# Design review: a two-helix minibinder against a bacterial death-domain protein

The target is a death domain-containing protein from Burkholderiaceae. Death domains are compact helical bundles that commonly mediate protein-protein contacts. The chemical problem here is a mixed surface: a greasy groove containing aromatic, aliphatic and proline side chains, bordered by acidic residues and an occasional basic one. A binder has to bury enough hydrophobic surface to hold on while placing its charges where the rim can answer them. Everything below, structures and outcomes alike, is computed and has not been measured at the bench.

Target sequence: MIAYLSERENIVEQVNAICLRLFDTWCETRSVTLLAYLMHCWPLVDSTPDALRRLGETMHDLRRYHADQMDDRGFQTLCEMADLLDELIGHPARAVRLVAVGEATE

Starting binder, 74 residues: PSDEDVLELFEENREEAEEKLAEAEAKLEEGEEEAEEQIAFVLKSMKLMEMLLERFMKRLAEDAEAEEEEEENQ

The predicted pose of the binder on its target:
Amino acid sequence: MIAYLSERENIVEQVNAICLRLFDTWCETRSVTLLAYLMHCWPLVDSTPDALRRLGETMHDLRRYHADQMDDRGFQTLCEMADLLDELIGHPARAVRLVAVGEATE
Amino acid sequence: PSDEDVLELFEENREEAEEKLAEAEAKLEEGEEEAEEQIAFVLKSMKLMEMLLERFMKRLAEDAEAEEEEEENQ
Repeated sequence: MIAYLSERENIVEQVNAICLRLFDTWCETRSVTLLAYLMHCWPLVDSTPDALRRLGETMHDLRRYHADQMDDRGFQTLCEMADLLDELIGHPARAVRLVAVGEATE
Repeated sequence: PSDEDVLELFEENREEAEEKLAEAEAKLEEGEEEAEEQIAFVLKSMKLMEMLLERFMKRLAEDAEAEEEEEENQ
């Protein structure tokens, strides 16, 4: 089956895959503080620019203030996520277009 | 933060999802074209929340079993 996901849905799927990896890792390592940071902004209940911005700000804070609580792989995973979100947040017209396209796909 | 704080976050996130689901369902009744996609988004997120809770609870149970084994060996 060919997925007919919009660009927004594809990005959200990538976000969820990365966040699930972080969740599993931090659950395994009992990194409760990192889990709480993630859980304040994820899972998303909508894909509005505000929701994506909060997730991006959280990833930024984790890298800046809690990097010593994660291994190099966890840190690189946060970098991947932040880069993906910075593309959406840094391009408000693209983020608006993505929401409108996703809302219109039927 | 503690395990209980994380459990509280699961509950808070579930409540937010239920509010968003109700909002999307109201939009569907108003005939908005994107309401079905919004409903699907929220339902997918609620399924994800349930899976995360299950994984977290499994880890807590593993910790309890490990503590029980240590007590028997002391």

In the starting model, two binder helices lie against the target. From helix 1, Leu9 and Phe10 reach target Met39, and Asn13 hydrogen-bonds to that residue's backbone. From helix 2, Phe41 covers target Val12, Leu44, Val45, Asp46 and Ser47, while Leu48 and Leu52 meet Trp42 and Pro43. Binder Lys44, Arg55 and Asp63 form salt bridges with target Glu13, Asp24 and Arg30. This design is the first template. Each mutant is compared with the template current at that point, and replaces it only if it is predicted to be better.

## Glutamate 11 to aspartate, glutamate 34 to glycine

Predicted affinity for the glutamate 11 to aspartate, glutamate 34 to glycine double mutant stays about the same, so the template is kept. Residue 11 is on helix 1 and residue 34 on helix 2, and neither side chain has a steady target contact before or after the change. Binder Arg59 gains a hydrogen bond to the backbone of target Cys27, with no visible benefit. The likely reason for the flat result is that both substitutions fall outside the working interface.

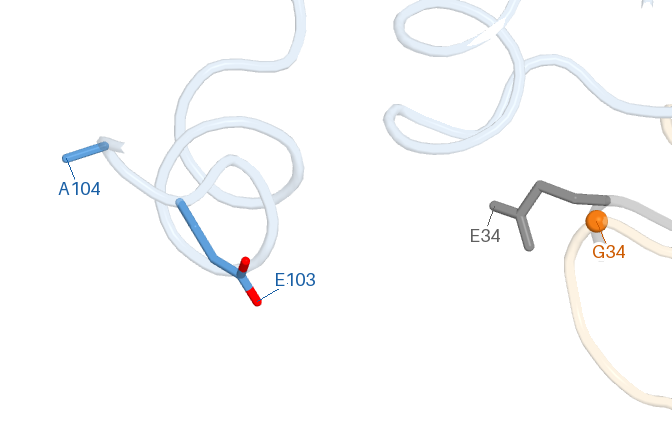
Glutamate 34 to glycine on the binder, old side chain gray and new one orange, with target Glu103 and Ala104 in blue. In every panel, a dashed line is a polar contact in that particular model; the discussion ignores those that don't recur across predictions.

## Glutamate 33 to proline, arginine 59 to leucine

Predicted binding change for glutamate 33 to proline with arginine 59 to leucine: essentially none. The template stays. Residue 33 touches nothing on the target in either form. Arg59, on helix 2, lies against target Cys27, Glu28 and Arg30, with its positive charge uncomfortably close to that of Arg30. Leu59 keeps Cys27 and Arg30 but gives up Glu28, and binder Arg55 loses its packing on target Asp24. Losing a like-charge clash may offset the lost contacts, though the pairing prevents a firm reading.

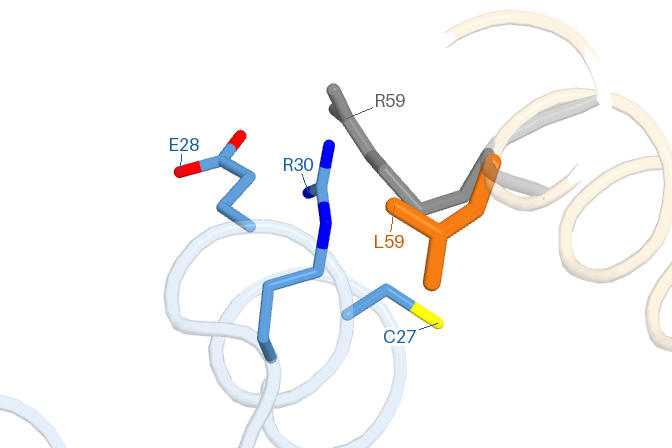
Arginine 59 to leucine, shown with target Cys27, Glu28 and Arg30.

## Methionine 51 to lysine

Under methionine 51 to lysine, predicted binding to the target is unaffected, and the template carries on. Met51 sits on helix 2 and packs against target Leu20. Lys51 has no steady target contact, so a hydrophobic touch disappears without a predicted cost. The inference is that this single contact contributes little, perhaps because lysine's flexible chain can leave its charge in water.

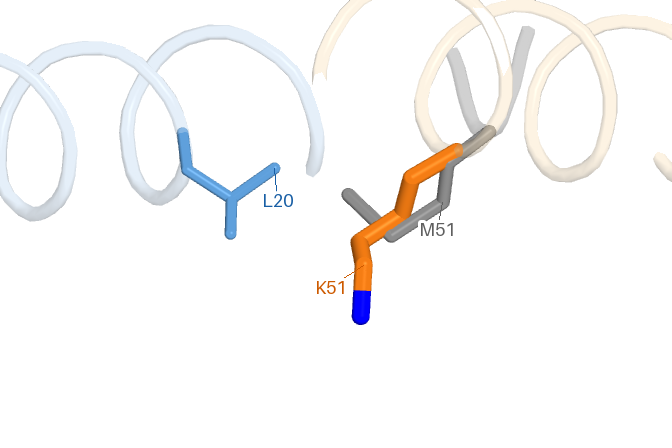
Methionine 51 to lysine, shown with target Leu20.

## Arginine 59 to methionine

The arginine 59 to methionine mutant's predicted engagement with the target likely remains steady, and the template is unchanged. This substitution tests position 59 alone. Met59 keeps the contacts with target Cys27 and Arg30 and loses Glu28, much as leucine does. Nearby, binder Glu62 gains a salt bridge with target Arg30, while binder Arg55 loses its packing on Asp24. An uncharged, flexible side chain seems able to fill this spot about as well as arginine, probably because the cysteine contact does not need a charge.

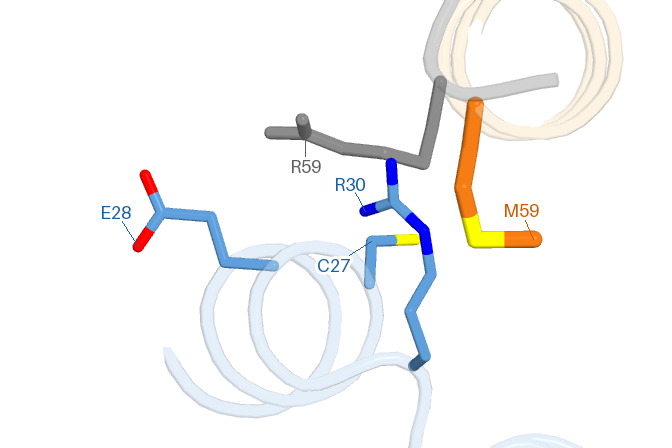
Arginine 59 to methionine, shown with target Cys27, Glu28 and Arg30.

## Glutamate 16 to valine, glutamate 33 to aspartate

My guess, from the model, is that glutamate 16 to valine with glutamate 33 to aspartate leaves binding unchanged. The template stays. Residue 16 is on helix 1 and rests on target Val45 both as glutamate and as valine. Residue 33 makes no steady contact in either form. Valine offers a better hydrophobic match to Val45 on paper, but it is also shorter, and the two effects may cancel.

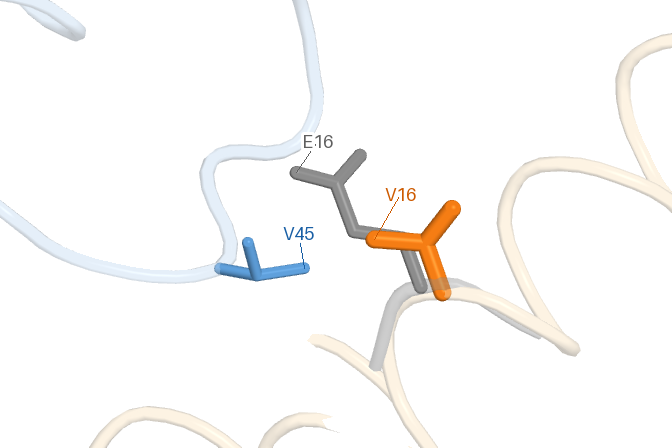
Glutamate 16 to valine, shown with target Val45.

## Phenylalanine 41 to asparagine, valine 42 to glutamate

Of the two, the template and the phenylalanine 41 to asparagine, valine 42 to glutamate mutant, the better predicted binder is the template, by a wide margin. The mutant is dropped. Phe41 is the broadest hydrophobic contact on helix 2, spanning target Val12, Leu44, Val45, Asp46 and Ser47. Asn41 only grazes Val45. Residue 42 has a marginal contact with Val45 before and after. The damage spreads to helix 1, where Glu16 and Lys20 lose Val45 and Lys20 also loses its salt bridge with Asp46. A small polar side chain probably cannot fill the space of the aromatic ring, though the added glutamate may share the blame.

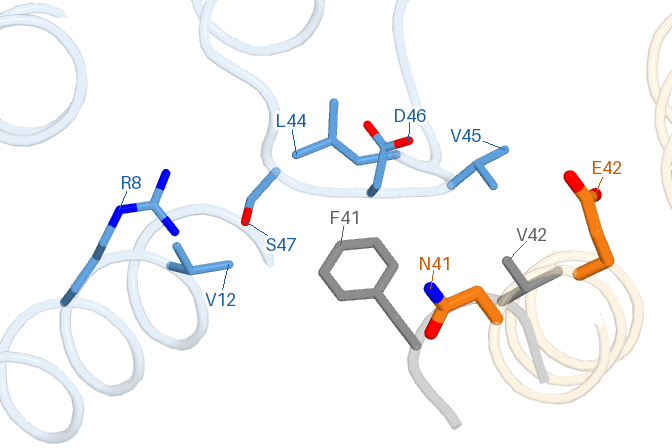
Phenylalanine 41 to asparagine and valine 42 to glutamate, shown with target Arg8, Val12, Leu44, Val45, Asp46 and Ser47.

## Glutamate 37 to glutamine

Predicted affinity for the glutamate 37 to glutamine mutant stays the same, and the template is retained. Glu37, on helix 2, has its negative charge near that of target Glu9. Gln37 removes the repulsion but makes no steady contact of its own. The like-charge pair is probably too exposed to water to matter much.

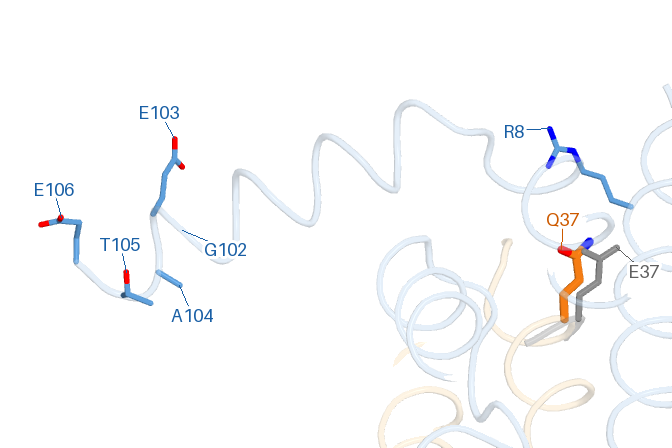
Glutamate 37 to glutamine, shown with target Arg8, Gly102, Glu103, Ala104, Thr105 and Glu106.

## Phenylalanine 41 to leucine

Predicted binding change for phenylalanine 41 to leucine: none to speak of. The template remains. Leu41 still packs against target Val12, Asp46 and Ser47 but gives up Leu44 and Val45. Unlike asparagine in the earlier double mutant, leucine is hydrophobic and fairly bulky. That suggests the position needs greasy volume more than it needs an aromatic ring.

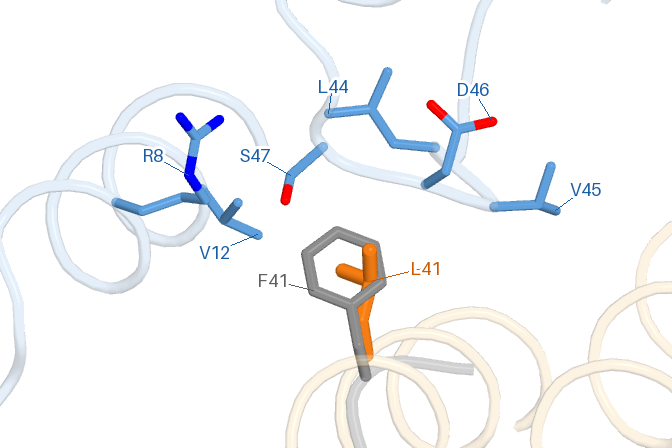
Phenylalanine 41 to leucine, shown with target Arg8, Val12, Leu44, Val45, Asp46 and Ser47.

## Proline 1 to valine, leucine 52 to isoleucine

Under proline 1 to valine with leucine 52 to isoleucine, predicted binding to the target is worse, so the template holds. Residue 1, in the N-terminal loop, touches target Thr33 as proline and both Val32 and Thr33 as valine. On helix 2, residue 52 keeps Phe23, Trp42 and Pro43 after the change. Binder Leu48 shifts, gaining Asn16 and losing Trp42. The listed contacts do not account for the drop. Isoleucine's branching close to the backbone may fit poorly, but the pair cannot separate that from an effect at residue 1.

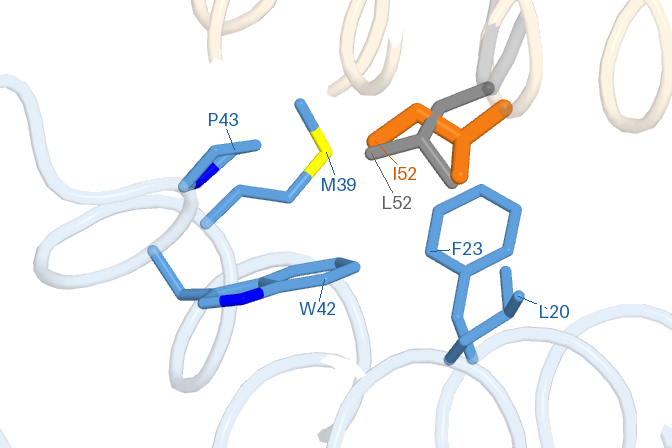
Leucine 52 to isoleucine, shown with target Leu20, Phe23, Met39, Trp42 and Pro43.

## Glutamate 37 to tyrosine, serine 45 to valine

The glutamate 37 to tyrosine, serine 45 to valine mutant's predicted engagement with the target likely remains steady, and the template does not change. Tyr37 packs against target Glu9, where the original glutamate only repelled it. Ser45, also on helix 2, hydrogen-bonds to the backbone of target Leu44; Val45 on the binder packs against that leucine instead. One polar contact is exchanged for a hydrophobic one, which may explain the even result, although either substitution could be masking the other.

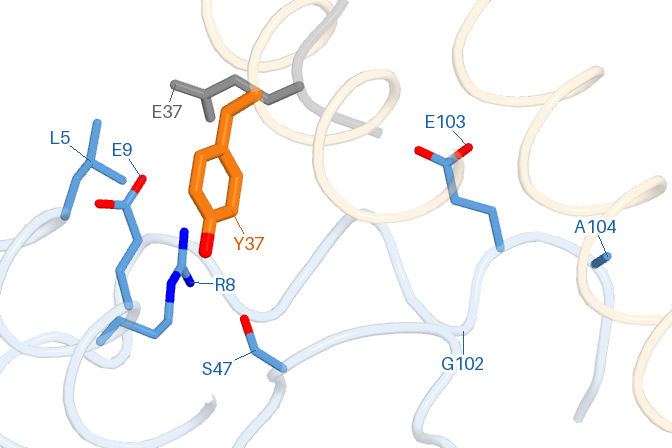
Glutamate 37 to tyrosine, shown with target Leu5, Arg8, Glu9, Ser47, Gly102, Glu103 and Ala104.

## Phenylalanine 41 to arginine, arginine 59 to aspartate

My guess, again from the model, is that phenylalanine 41 to arginine with arginine 59 to aspartate weakens binding. The template is kept. Arg41 barely meets target Glu9 and Val45, a poor return for the broad contact of Phe41. Asp59 keeps Cys27 but loses Glu28 and Arg30, and forms no salt bridge with that arginine. Binder Met51 also loses Leu20. New contacts from binder Asn13 to the Trp42 backbone and from Ala17 to Val45 do not make up the difference. Placing a charge where a greasy side chain was buried is the likelier fault, but the two changes are not separated.

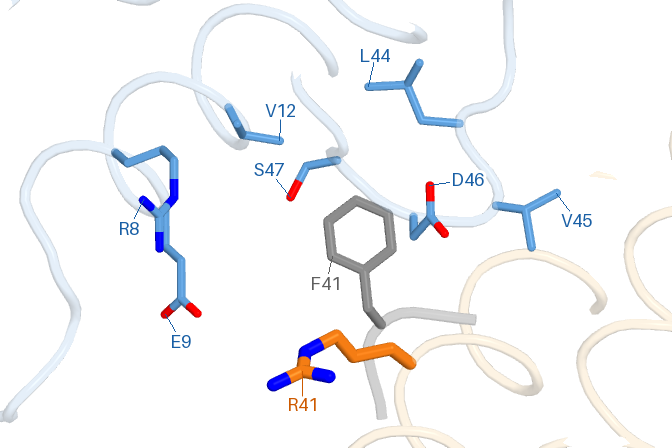
Phenylalanine 41 to arginine, shown with target Arg8, Glu9, Val12, Leu44, Val45, Asp46 and Ser47.

## Glutamate 36 to aspartate

Of the two, the template and the glutamate 36 to aspartate mutant, neither is the better predicted binder. The template stays. Residue 36 is on helix 2 and has no steady target contact in either form. The substitution shortens the side chain and keeps its charge, so a flat result is what one would expect away from the interface.

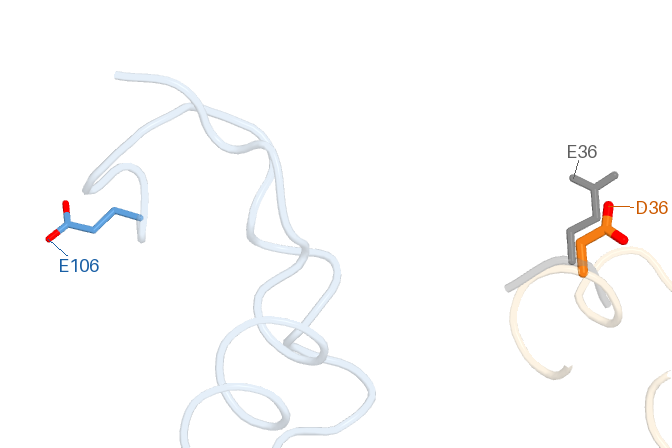
Glutamate 36 to aspartate, shown with target Glu106.

## Phenylalanine 41 to histidine, arginine 55 to tyrosine

Predicted affinity for the phenylalanine 41 to histidine, arginine 55 to tyrosine mutant goes down, and the template survives. His41 keeps only Asp46 of the five target residues Phe41 covers. Tyr55 packs against Phe23, Asp24 and Cys27 and hydrogen-bonds to Asp24, but the salt bridge made by Arg55 is gone. Binder Met51 loses Leu20, and Arg59 loses Arg30. Histidine is aromatic but more polar than phenylalanine, which may be why it holds this greasy patch poorly; the loss of Arg55 could contribute too.

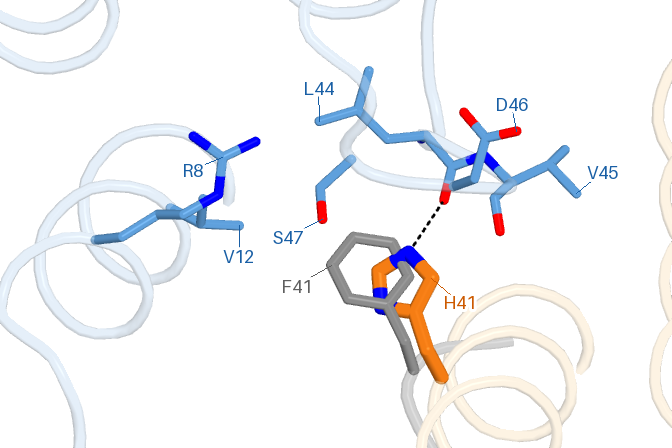
Phenylalanine 41 to histidine, shown with target Arg8, Val12, Leu44, Val45, Asp46 and Ser47.

## Leucine 52 to tyrosine, arginine 59 to leucine

Predicted binding change for leucine 52 to tyrosine with arginine 59 to leucine: a large decrease. The template is kept. Tyr52 retains target Phe23, Trp42 and Pro43 and adds Met39, yet binder Phe10 loses Phe23 and Met51 loses Leu20. Leu59 keeps only Cys27. Arginine 59 to leucine looked harmless beside a different partner, so suspicion falls on the tyrosine. Its extra bulk probably crowds its neighbours, though a combined effect remains possible.

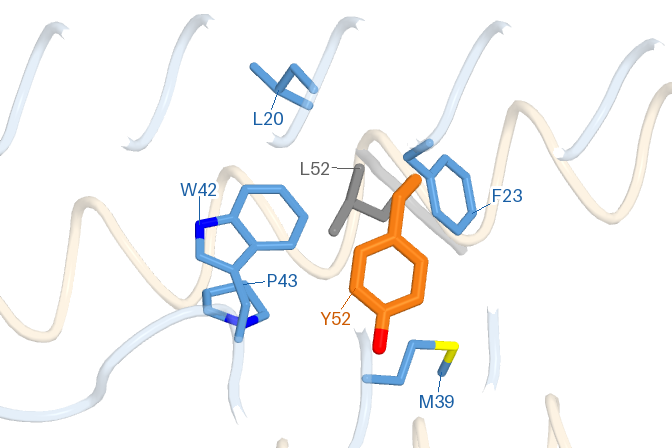
Leucine 52 to tyrosine, shown with target Leu20, Phe23, Met39, Trp42 and Pro43.

## Leucine 52 to asparagine

Under leucine 52 to asparagine, predicted binding to the target is better, and this mutant becomes the new template. Asn52 keeps target Phe23 and Trp42 and releases Pro43. Binder Leu48 turns its attention from Trp42 to Asn16 and Leu20, while Met51 loses Leu20. As a single substitution, the gain belongs to position 52. Asparagine is more compact than tyrosine and may let Leu48 settle deeper, but the contacts alone do not prove why a polar residue should do well here.

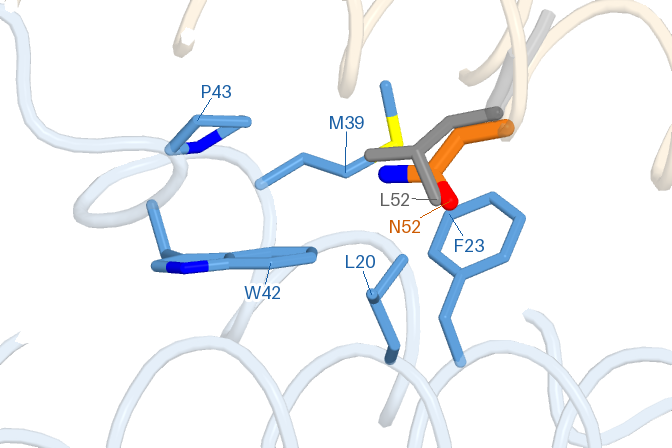
Leucine 52 to asparagine, shown with target Leu20, Phe23, Met39, Trp42 and Pro43.

## Serine 45 to asparagine

The serine 45 to asparagine mutant's predicted engagement with the target likely fades, so the template with Asn52 stays. Asn45 keeps the hydrogen bond to the Leu44 backbone and adds packing against Pro43 and Leu44. The one listed loss is binder Leu48's contact with target Asn16. More contact does not mean better predicted binding here; the larger side chain may disturb Leu48, but the evidence for that is thin.

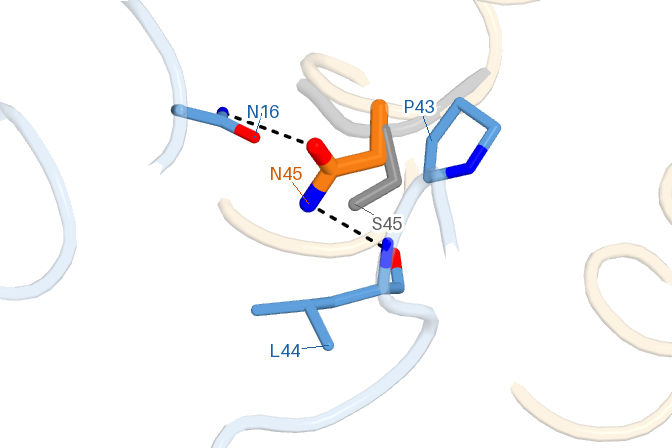
Serine 45 to asparagine, shown with target Asn16, Pro43 and Leu44.

## Proline 1 to serine, alanine 24 to histidine

My guess, on the model's evidence, is that proline 1 to serine with alanine 24 to histidine strengthens binding. This mutant becomes the template. In the Asn52 background, Pro1 packs against target Val32 and Thr33; Ser1 makes no steady contact. Residue 24, near the end of helix 1, touches nothing on the target as alanine or as histidine. The contacts therefore do not explain the gain, and nothing here shows which substitution is responsible.

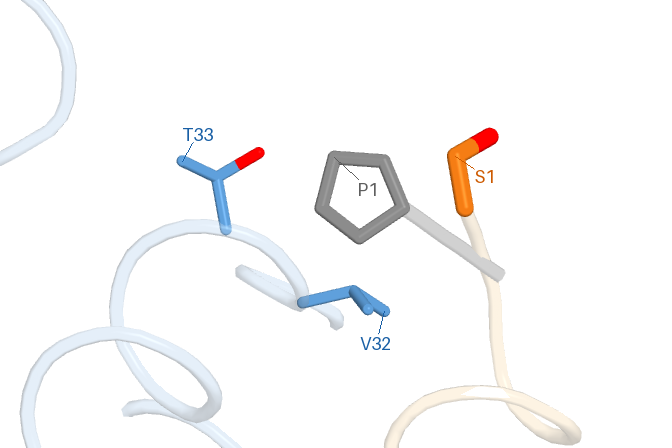
Proline 1 to serine, shown with target Val32 and Thr33.

## The final design

The best predicted binder overall is this last mutant, which carries Ser1, His24 and Asn52 and is predicted to bind better than the starting design.

Final binder: SSDEDVLELFEENREEAEEKLAEHEAKLEEGEEEAEEQIAFVLKSMKLMEMNLERFMKRLAEDAEAEEEEEENQ

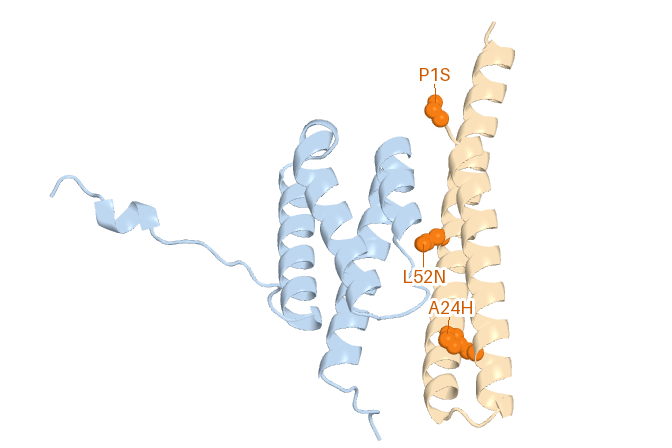
The whole final complex, target pale blue and binder pale orange, with the side chains that differ from the start as orange spheres.

## What this target wants from a binder

The predictions favor a greasy helix 2 core. Position 41 carries the broad patch around target Val12 and Val45, and wants a bulky hydrophobic side chain: phenylalanine and leucine are predicted to serve equally well, while every mutant with asparagine, arginine or histidine there falls behind, always with a second substitution present. Position 52, facing Phe23 and Trp42, favors asparagine over leucine. Tyrosine and isoleucine are best avoided, with the caution that both were tried in pairs.

At position 45, the small serine that hydrogen-bonds to the Leu44 backbone is the safe choice. Asparagine is predicted to hurt, while valine appears tolerable in its one paired trial. Position 59 accepts arginine, methionine and probably leucine beside Cys27; aspartate is doubtful. Position 51 can lose its contact with Leu20 at no predicted cost.

Around this core, the final model keeps Leu9 and Phe10 against Met39, Asn13 on the Met39 backbone, and salt bridges from Lys44 to Glu13, Arg55 to Asp24 and Glu28, and Asp63 to Arg30. These are sensible to preserve, although most were never tested alone. Changes at positions without target contact, such as 11, 33, 34 and 36, are predicted to matter little. The Ser1 and His24 pair is the exception, and is worth separating before either is treated as a rule.